# A nanobody on the helical face of a NifU-family protein

## How the starting design sits

The target is a bacterial protein from the family of NifU and related proteins, which is linked to iron-sulfur cluster assembly. The sequence used here may be one domain of it.

Target: MIDDLRELYQEVILDHGKNPRNFRHPDDANREAKGENPMCGDRFMVYLTLKDGVVDDVAFQGRGCAISTASASMMTELVHGKTAEEAETLFHAFHELCTQDEPDIPEGVDDETMEKLMVMSGVRQFPVRVKCATLAWHAMNAALHGEATASSDQY

The binder is a nanobody, a single antibody domain that reads its target mainly through three loops, CDR1, CDR2 and CDR3. Its residues are numbered sequentially along the chain.

Starting design: QVQLQESGGGLVQAGGSLRLSCAASGNISGIAPMGWYRQAPGKEREFVASILWSGYTAYADSVKGRFTISRDNAKNTVYLQMNSLKPEDTAVYYCAVYKPRRYIPFDYTIYWGQGTQVTVSS

A model of the two together, with the target as the first chain:
């Protein structure tokens, strides 16, 4: 029974890992940041186009495991069209889902966003994989604040 | 309280088709994953198919290519289209809804329907 839901989440992760969305270098990005995980060699650049405080475009390039690539792919779909404040709120919500027994999730998160956050948050059972899942989100948050690199969080 | 109302079972000849449906109501999120299980006499309940709100699916190997799960998110209803039915598909089919506790993955309660009988004659 538990394995059935894991198989569903695995299908989503496989799709986004094999066919990552927004895997490109956009011409008009005005924010960018690099995320690196030196323990496993994952590295991504995250590119944002902020217009009037809204994420008008988001993309990424780089190299990583299936989990980090899938998380980056889903992140680009989740933060597109959000305000910078909303995007940062989603990052903190996802970090809560990955790390806390009682996550503090804001109201009003739409169904597609909530589903994707839940799919990736299953990595909390594997502490090494939490860094993989959050790397692109850390880079996205750094880019929002005009920082060139993301720091790894402690777990 | 979660309530599940199944329909569409019946008797069908081998090679035939049936379509099951299950409407969910009560205290569940519209994004709750949904699925179908079955139980033949004297056997354990087994997974058949499941579906996310976004349309991603998983199937048991024994039904891949013959069964299709789908959902209507507006009606909170899940369907199972069963084609090329075999006598081995004879079972009580149960609708399932997965309700996670406080957005914690894999810490969930499964809510079950009462079941609908599918009988496939040879």
């Amino acid at each position: 029974m538990i394995d059935d839901l894991r198989e569903l989440y695995q299908e989503v992760i496989l799709d986004h890992g094999k066919n990552p969305r927004n895997f490109r270098h956009p011409d008009d990005a005005n924010r960018e940041a690099k995320g690196e995980n030196p323990m496993c060699g994952d590295r991504f650049m995250v590119y944002l186009t902020l217009k009037d405080g809204v994420v008008d475009d988001v993309a990424f390039q780089g190299r990583g495991c299936a989990i980090s690539t899938a998380s980056a792919s889903m992140m680009t779909e989740l933060v597109h069209g959000k305000t910078a404040e909303e995007a940062e709120t989603l990052f903190h919500a996802f970090h809560e889902l990955c790390t806390q027994d009682e996550p503090d999730i804001p109201e009003g998160v739409d169904d597609e966003t909530m589903e994707k956050l839940m799919v990736m948050s299953g990595v909390r059972q594997f502490p090494v994989r939490v860094k993989c899942a959050t790397l692109a989100w850390h880079a996205m948050n750094a880019a929002l604040h005009g920082e060139a690199t993301a720091s790894s969080d402690q777990y | 309280q979660v309530q599940l109302q199944e329909s569409g079972g019946g008797l069908v000849q081998a090679g035939g088709s049936l379509r099951l449906s299950c409407a969910a109501s009560g205290n569940i999120s519209g994004i709750a994953p949904m699925g179908w299980y079955r139980q033949a006499p004297g056997k354990e309940r087994e997974f058949v198919a499941s579906i996310l709100w976004s349309g991603y699916t998983a199937y048991a190997d024994s039904v891949k290519g013959r069964f299709t799960i789908s959902r209507d998110n507006a009606k909170n209803t899940v369907y199972l289209q069963m084609n090329s039915l075999k006598p081995e598909d004879t079972a009580v089919y149960y609708c399932a809804v997965y309700k996670p506790r406080r957005y914690i993955p894999f810490d969930y309660t499964i809510y079950w329907g009462q079941g609908t009988q599918v009988t496939v004659s040879s």

The structures and binding outcomes below are all computed; nothing here has been measured.

In the starting model, the nanobody lies across target helices that mix greasy residues (L5, L8, M114, M118) with many acids (D4, E7, E11, D15, D111, E112, E115). From CDR1, I31 rests on the target's D111 and P33 on its L5. From CDR2, L52 covers the target's L8 and Y9, W53 leans on E112, A58 touches E7 and L8, and Y56 both packs against D15 and hydrogen-bonds to it. CDR3 supplies Y103, against the target's I105, M114 and M118; P105, against S121 and G122; and F106, in a pocket of I2, L5, R6 and Y9. The binder's R102 forms a salt bridge with the target's E102. Framework residue Y37 adds a hydrogen bond to D4.

Each design below is compared with the running best, which at first is this starting design.

## Across the three loops

The first design combines I31R, L52N and F106Y. It alters the CDR1 contact with the target's D111, the CDR2 contact with L8 and Y9, and the CDR3 aromatic that sits among I2, L5, R6 and Y9. Here is the call for I31R, L52N and F106Y together: predicted binding is down, by a large margin, so the running best stays. The model finds no pose it can trust, so there are no new contacts to read. One likely contributor is L52N, which puts a polar side chain where a greasy one had covered L8 and Y9, but the three swaps can't be separated.

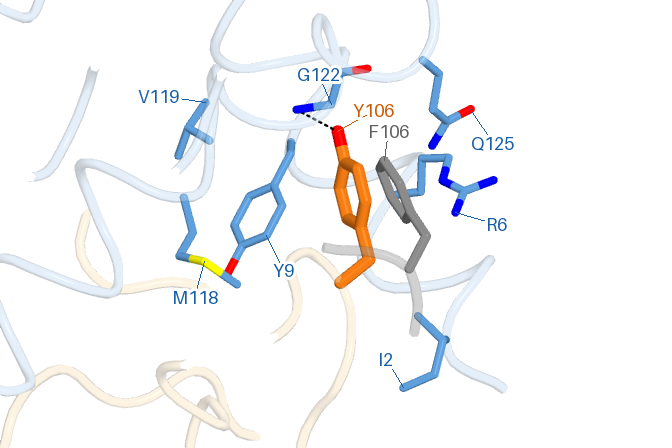
Close-up of F106Y with target residues I2, R6, Y9, M118, V119, G122 and Q125; the old side chain is gray, the new one orange and the target blue. These views use one predicted model apiece and draw its polar contacts as dashes; some don't hold up in repeat predictions, and the text doesn't count them.

The next design carries I31M, L52F and P105K. The first two keep greasy side chains at the spots facing D111 and L8/Y9, while the third replaces the proline that rests on the target's S121 and G122. The trio was evaluated for its effect on binding to the target, and the predicted call is strongly unfavorable. The running best is unchanged. Again the complex has no reliable pose, and the contacts can't say which swap matters most.

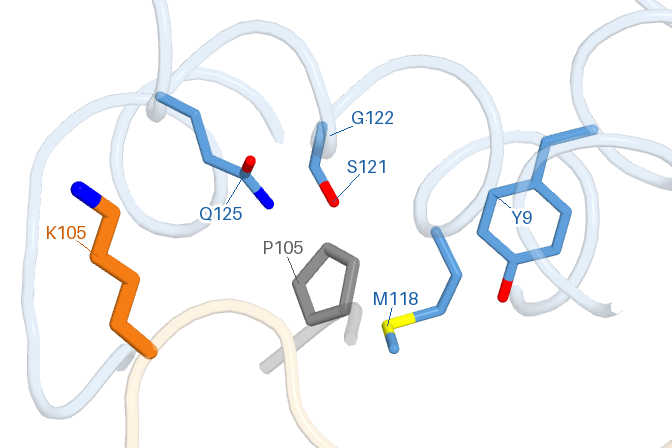
Close-up of P105K, laid onto the earlier design's pose, with target residues Y9, M118, S121, G122 and Q125.

## CDR3 and the D15 corner

P100G is a single swap in CDR3. P100 has only a marginal contact with the target's M118. With P100G, this binder is predicted to grip the target better, and G100 is carried forward into the running best. The glycine itself makes no steady contact. Nearby, Y103 now also packs on the target's L97, while F106 gives up I2. Glycine is more flexible than proline, which may let the loop settle differently, though the contacts alone don't account for the gain.

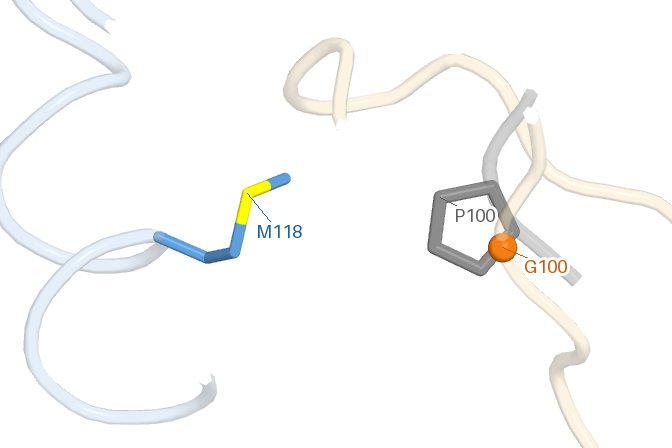
Close-up of P100G with target residue M118.

Y56D and R102K come next. Y56 lies against the target's E11, V12 and D15 and hydrogen-bonds to D15; R102 holds the salt bridge with E102. Here the pair lowers predicted binding by a large margin, and the running best stands. No dependable pose emerges. R102K keeps its positive charge, whereas Y56D places a negative charge beside the target's E11 and D15, so repulsion there is a reasonable suspect, though not an isolated one.

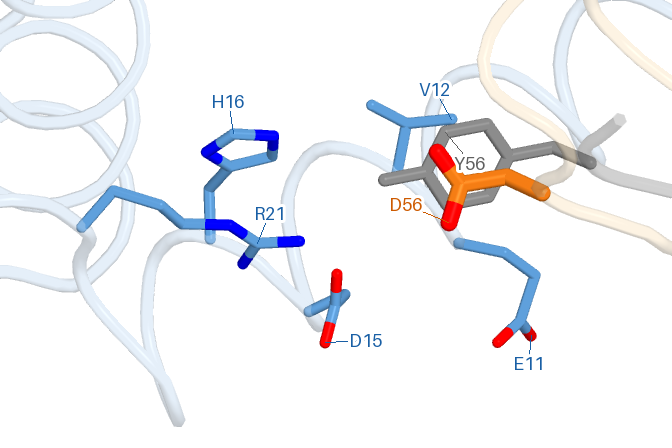
Close-up of Y56D with target residues E11, V12, D15, H16 and R21.

L52M, W53R and P105Y are swapped together in the next design. L52 covers the target's L8 and Y9, W53 leans on E112, and P105 now touches M118, S121, G122 and R124. Here is the call for the three: predicted binding is down, plainly but not drastically, and the running best is kept. M52 reaches further, adding V12 and E115, and R53 packs on D111 with a backbone hydrogen bond to E115. Y105, however, touches only Y9 and G122, and contacts by I31, A58 and Y103 disappear. The net loss may reflect that trade, but no one swap can be blamed.

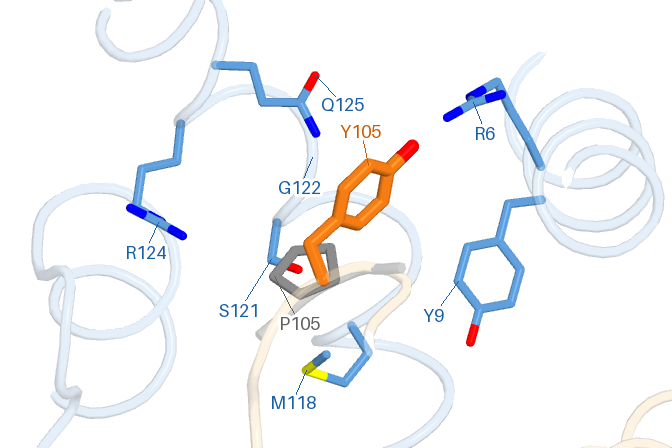
Close-up of P105Y with target residues R6, Y9, M118, S121, G122, R124 and Q125.

The following design pairs Y59F, at a position that only grazes the target's E7, with P105L, at the proline resting on M118, S121, G122 and R124. The pair was evaluated for its effect on binding to the target, and the predicted call is strongly unfavorable. The running best remains. F59 makes no steady contact, and L105 keeps only G122. Being greasy is evidently not enough for L105 to recover the proline's contacts, and their loss fits the result, although Y59F may contribute.

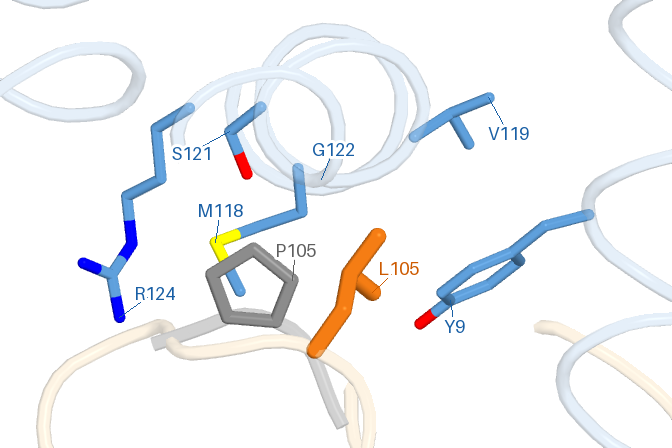
Close-up of P105L with target residues Y9, M118, V119, S121, G122 and R124.

Y56V is tested alone. The tyrosine it replaces packs on the target's E11, V12 and D15 and hydrogen-bonds to D15. With Y56V, this binder is predicted to grip the target far worse, and the tyrosine stays in the running best. V56 still packs on E11 and V12 but has lost D15 entirely. Valine has no hydroxyl and no ring, so it can't replace that polar contact, which is probably much of the cost. Nearby, W53 also lets go of E112 and Y103 of L97.

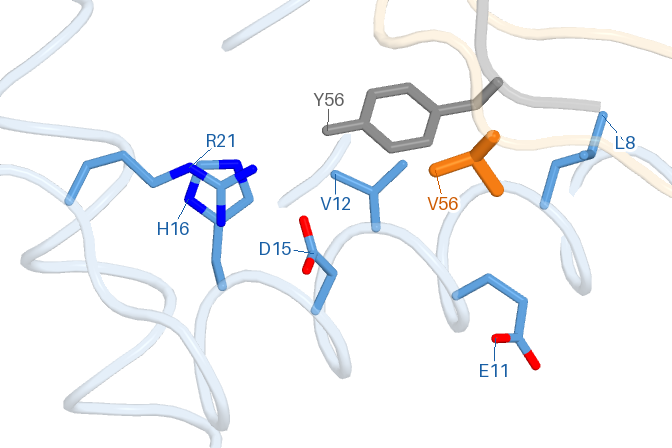
Close-up of Y56V with target residues L8, E11, V12, D15, H16 and R21.

## CDR1 and CDR2 along the acidic helix

G30R and T57A are made together. G30 barely meets the target's D111, and T57 has only light contact with L8 and E11. Here the pair raises predicted binding, and both swaps enter the running best. R30 forms a salt bridge with D111, and its neighbor I31 gains contacts with M114 and E115. A57 touches the same residues as lightly as the threonine did. The new pairing of opposite charges is the likelier source of the gain, though the two swaps weren't tested apart.

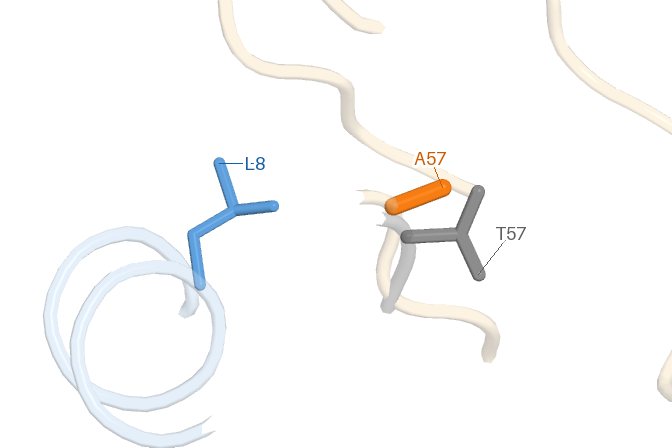
Close-up of T57A with target residue L8.

Next come W53R, A57T and A58L. W53 now packs on the target's D111, E112 and E115, with a backbone hydrogen bond to E115; A57 is a light contact, and A57T restores the starting threonine; A58 packs on E7 and L8. Here is the call for the trio: predicted binding is up, and all three swaps are carried forward. R53 trades some of the tryptophan's packing for a salt bridge with D111 and keeps the backbone bond to E115. L58 adds D4 to its contacts, and T57 stays marginal. Added charge pairing and a larger greasy side chain both fit the gain, but their shares are unknown.

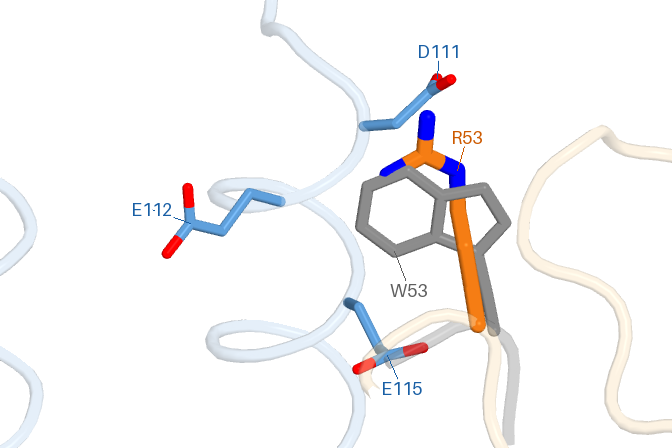
Close-up of W53R with target residues D111, E112 and E115.

L52E and Y108M follow. L52 now packs on the target's L8, Y9 and E115, and Y108 packs on L5. The pair was evaluated for its effect on binding to the target, and the predicted call is strongly unfavorable, leaving the running best as it was. The model gives no pose worth trusting. L52E would swap a greasy contact for a negative charge near the target's own E115, a plausible source of trouble, but Y108M can't be cleared.

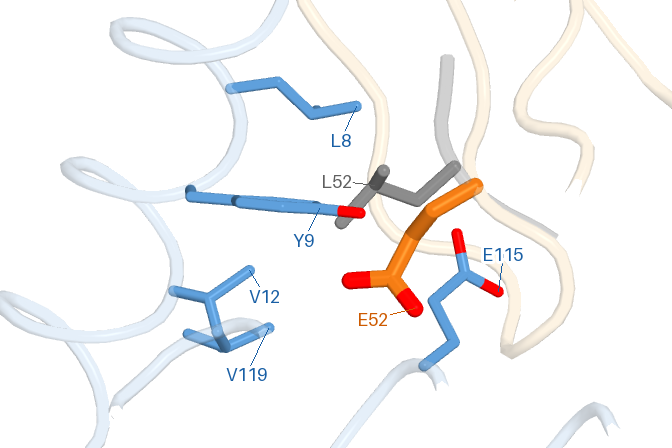
Close-up of L52E with target residues L8, Y9, V12, E115 and V119.

## The greasy center and the CDR3 tip

L58A and I104G both trim side chains. L58 packs on the target's D4, E7 and L8, and I104 on P103. With L58A and I104G, this binder is predicted to grip the target far worse, so the running best holds. A58 keeps E7 and L8 but loses D4, while G104 only brushes M118. Some contacts appear elsewhere, such as F106 with Q125, yet they don't compensate. Lost greasy surface is the simplest explanation, shared between the two positions.

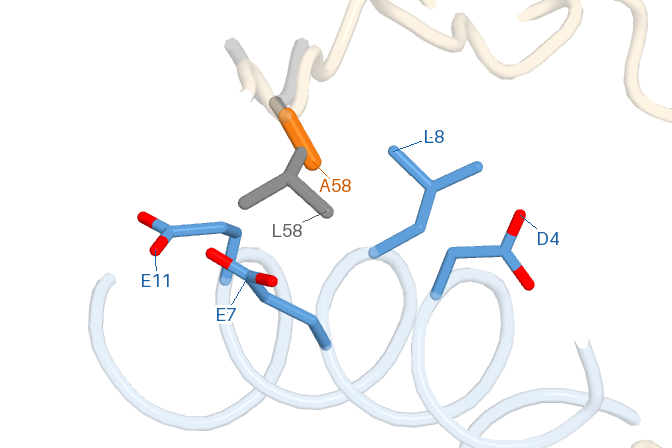
Close-up of L58A with target residues D4, E7, L8 and E11.

The same two swaps, L58A and I104G, return with F106G added. F106 packs on the target's L5, R6, Y9 and G122. Here the trio lowers predicted binding, plainly though not by the largest margin, and the running best stays. A58 again loses D4, G104 barely meets Y9, and G106 has no steady contact. The whole pose shifts: R102 now hydrogen-bonds to the backbone of the target's Q100 but sits near the like-charged R124, and Y103 loses L97, I105 and M114. Why this falls less than the pair without F106G isn't explained by the contacts.

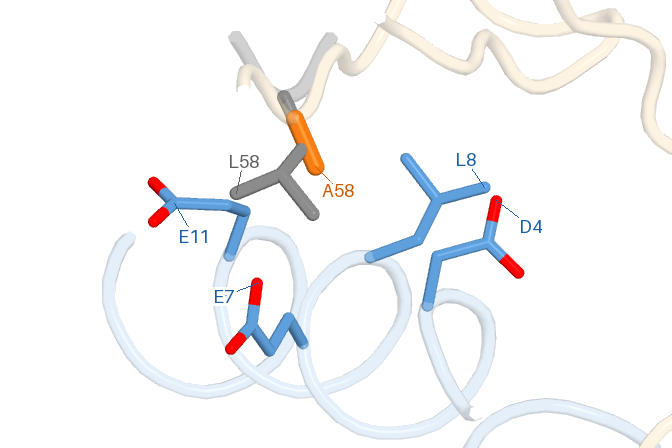
Close-up of L58A, in the design that also carries I104G and F106G, with target residues D4, E7, L8 and E11.

S50E, S54K and Y56P come as a set in CDR2. S50 lightly touches the target's D4 and L8; S54 hydrogen-bonds to E115 through both its side chain and its backbone; Y56 packs on V12 and D15 and hydrogen-bonds to D15. Here is the call for the set: predicted binding is down, by a large margin, and nothing is carried forward. K54 gains a salt bridge with E112 but gives up E115, E50 packs on L5, and P56 keeps only V12. R30 also loses its salt bridge with D111. The missing D15 contact is a likely part of the cost, within a set that can't be split.

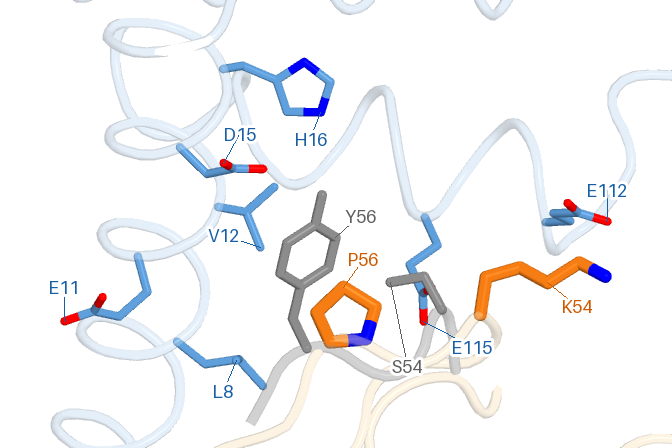
Close-up of Y56P and S54K with target residues L8, E11, V12, D15, H16, E112 and E115.

P105Y and F106G change neighboring CDR3 residues. P105 now packs on the target's Y9 and M118, and F106 on L5, R6, Y9 and G122. The pair was evaluated for its effect on binding to the target, and the predicted call is unfavorable, to a plain degree. The running best is kept. Y105 reaches Y9, G122 and Q125 but loses M118, and G106 makes no steady contact. The larger tyrosine probably can't make up for the missing phenylalanine ring, though P105Y may carry its own cost.

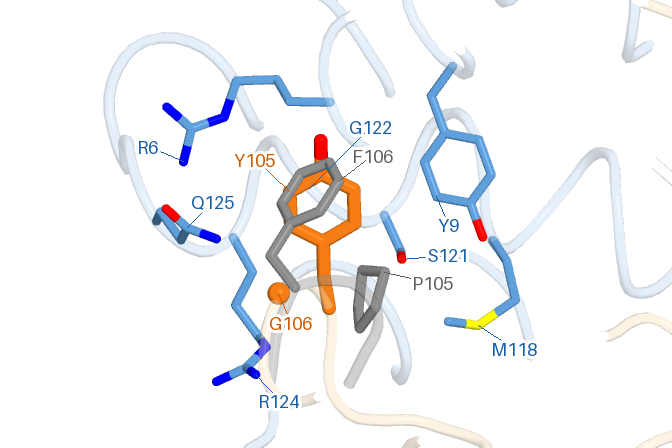
Close-up of P105Y and F106G with target residues R6, Y9, M118, S121, G122, R124 and Q125.

L58E, Y103F and Y108K span two loops. L58 packs on the target's D4, E7 and L8; Y103 on L97, P103, I105, M114 and M118; Y108 on L5. With these swaps, this binder is predicted to grip the target far worse, and the running best doesn't change. No trustworthy pose results. L58E would set a negative charge beside the target's D4 and E7, and Y108K a charge against greasy L5, so either could hurt. Y103F is the mildest change, but its effect is hidden here.

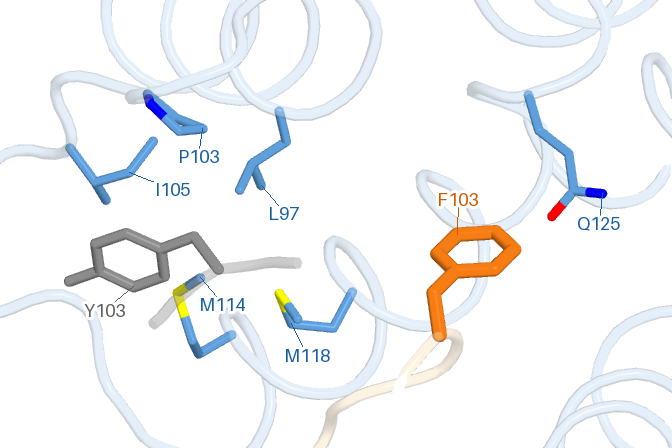
Close-up of Y103F, laid onto the earlier design's pose, with target residues L97, P103, I105, M114, M118 and Q125.

L52P stands alone, at the leucine that packs on the target's L8, Y9 and E115. Here L52P lowers predicted binding by a large margin, and leucine remains in the running best. The complex loses its confident pose. Proline is smaller than leucine and stiffens the backbone, so it may disturb the loop as well as the contact.

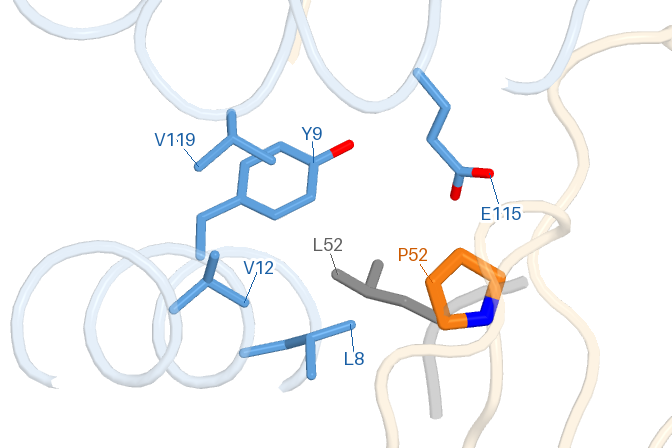
Close-up of L52P with target residues L8, Y9, V12, E115 and V119.

## Tyrosines beside D4 and D15

Y98Q is another single swap. Y98 packs on the target's D4 and L5 and hydrogen-bonds to D4. Here is the call for Y98Q: predicted binding is down, by a large margin, and the running best keeps its tyrosine. Q98 still packs on L5, but both contacts with D4 are gone, and Y103 loses L97 and M118. Glutamine is polar but lacks the aromatic ring, and polarity alone doesn't preserve the D4 contact in the model.

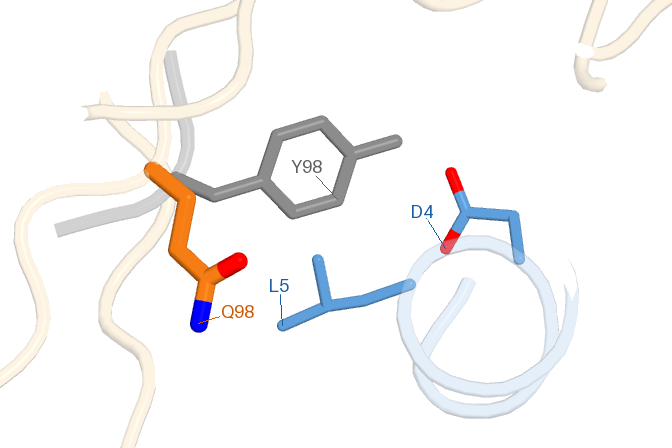
Close-up of Y98Q with target residues D4 and L5.

Y56N returns to the tyrosine that packs on the target's V12 and D15 and hydrogen-bonds to D15. The swap was evaluated for its effect on binding to the target, and the predicted call is strongly unfavorable, so the running best stays. N56 packs on V12 only. Asparagine can hydrogen-bond in principle, but it is smaller than tyrosine, and the model shows no contact with D15.

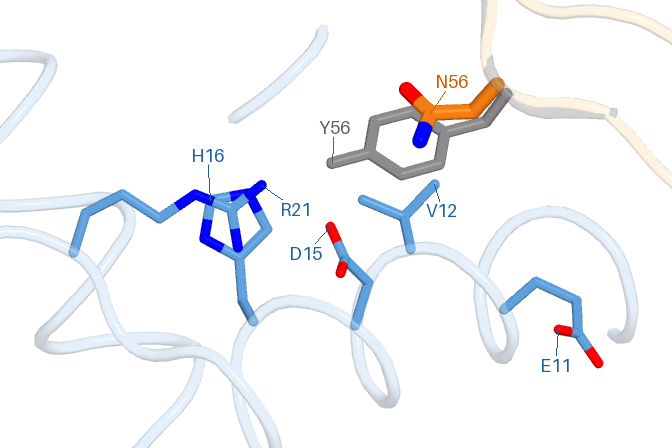
Close-up of Y56N with target residues E11, V12, D15, H16 and R21.

The overall best is therefore the design that carries G30R, W53R, A58L and P100G, with threonine back at position 57. It is predicted to bind far better than the starting design, and its modelled interface is confident.

Final design: QVQLQESGGGLVQAGGSLRLSCAASGNISRIAPMGWYRQAPGKEREFVASILRSGYTLYADSVKGRFTISRDNAKNTVYLQMNSLKPEDTAVYYCAVYKGRRYIPFDYTIYWGQGTQVTVSS

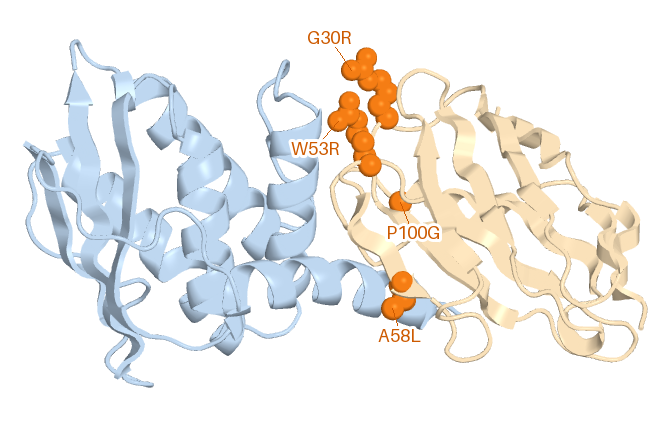
The whole final complex, with the target pale blue, the binder pale orange, and the side chains that differ from the start as orange spheres.

## What this target wants from a binder

The predictions favor positive charge near the target's D111. Arginines at 30 and 53 both form salt bridges there in the final model, although each arrived with other swaps, and W53R also appeared in a weaker trio. A new salt bridge is no guarantee: S54K made one with E112 in a design that fell sharply.

The clearest requirements are tyrosines. Y56 meets D15 and Y98 meets D4, each by packing and a hydrogen bond, and single swaps at either position cost a great deal. A replacement needs both the ring's bulk and a polar group.

The center wants greasy side chains of the right shape. L52 covers L8 and Y9, and proline there fails on its own in the predictions; asparagine, phenylalanine, methionine and glutamate appear only in weaker combinations. L58 is favored over alanine, with the same caution about combined swaps. In CDR3, F106, Y103, I104 and Y108 supply greasy and aromatic contacts, and no design that changed them improved. P105 belongs on that list too: lysine, leucine and tyrosine all came with losses, never in isolation. Glycine at 100 is the one CDR3 swap shown to help by itself, for reasons the contacts leave open.

What to avoid is added negative charge. Acids at 50, 52, 56 and 58 each appeared in a design predicted to be far worse, as expected on a surface already rich in aspartate and glutamate, though none was tested alone.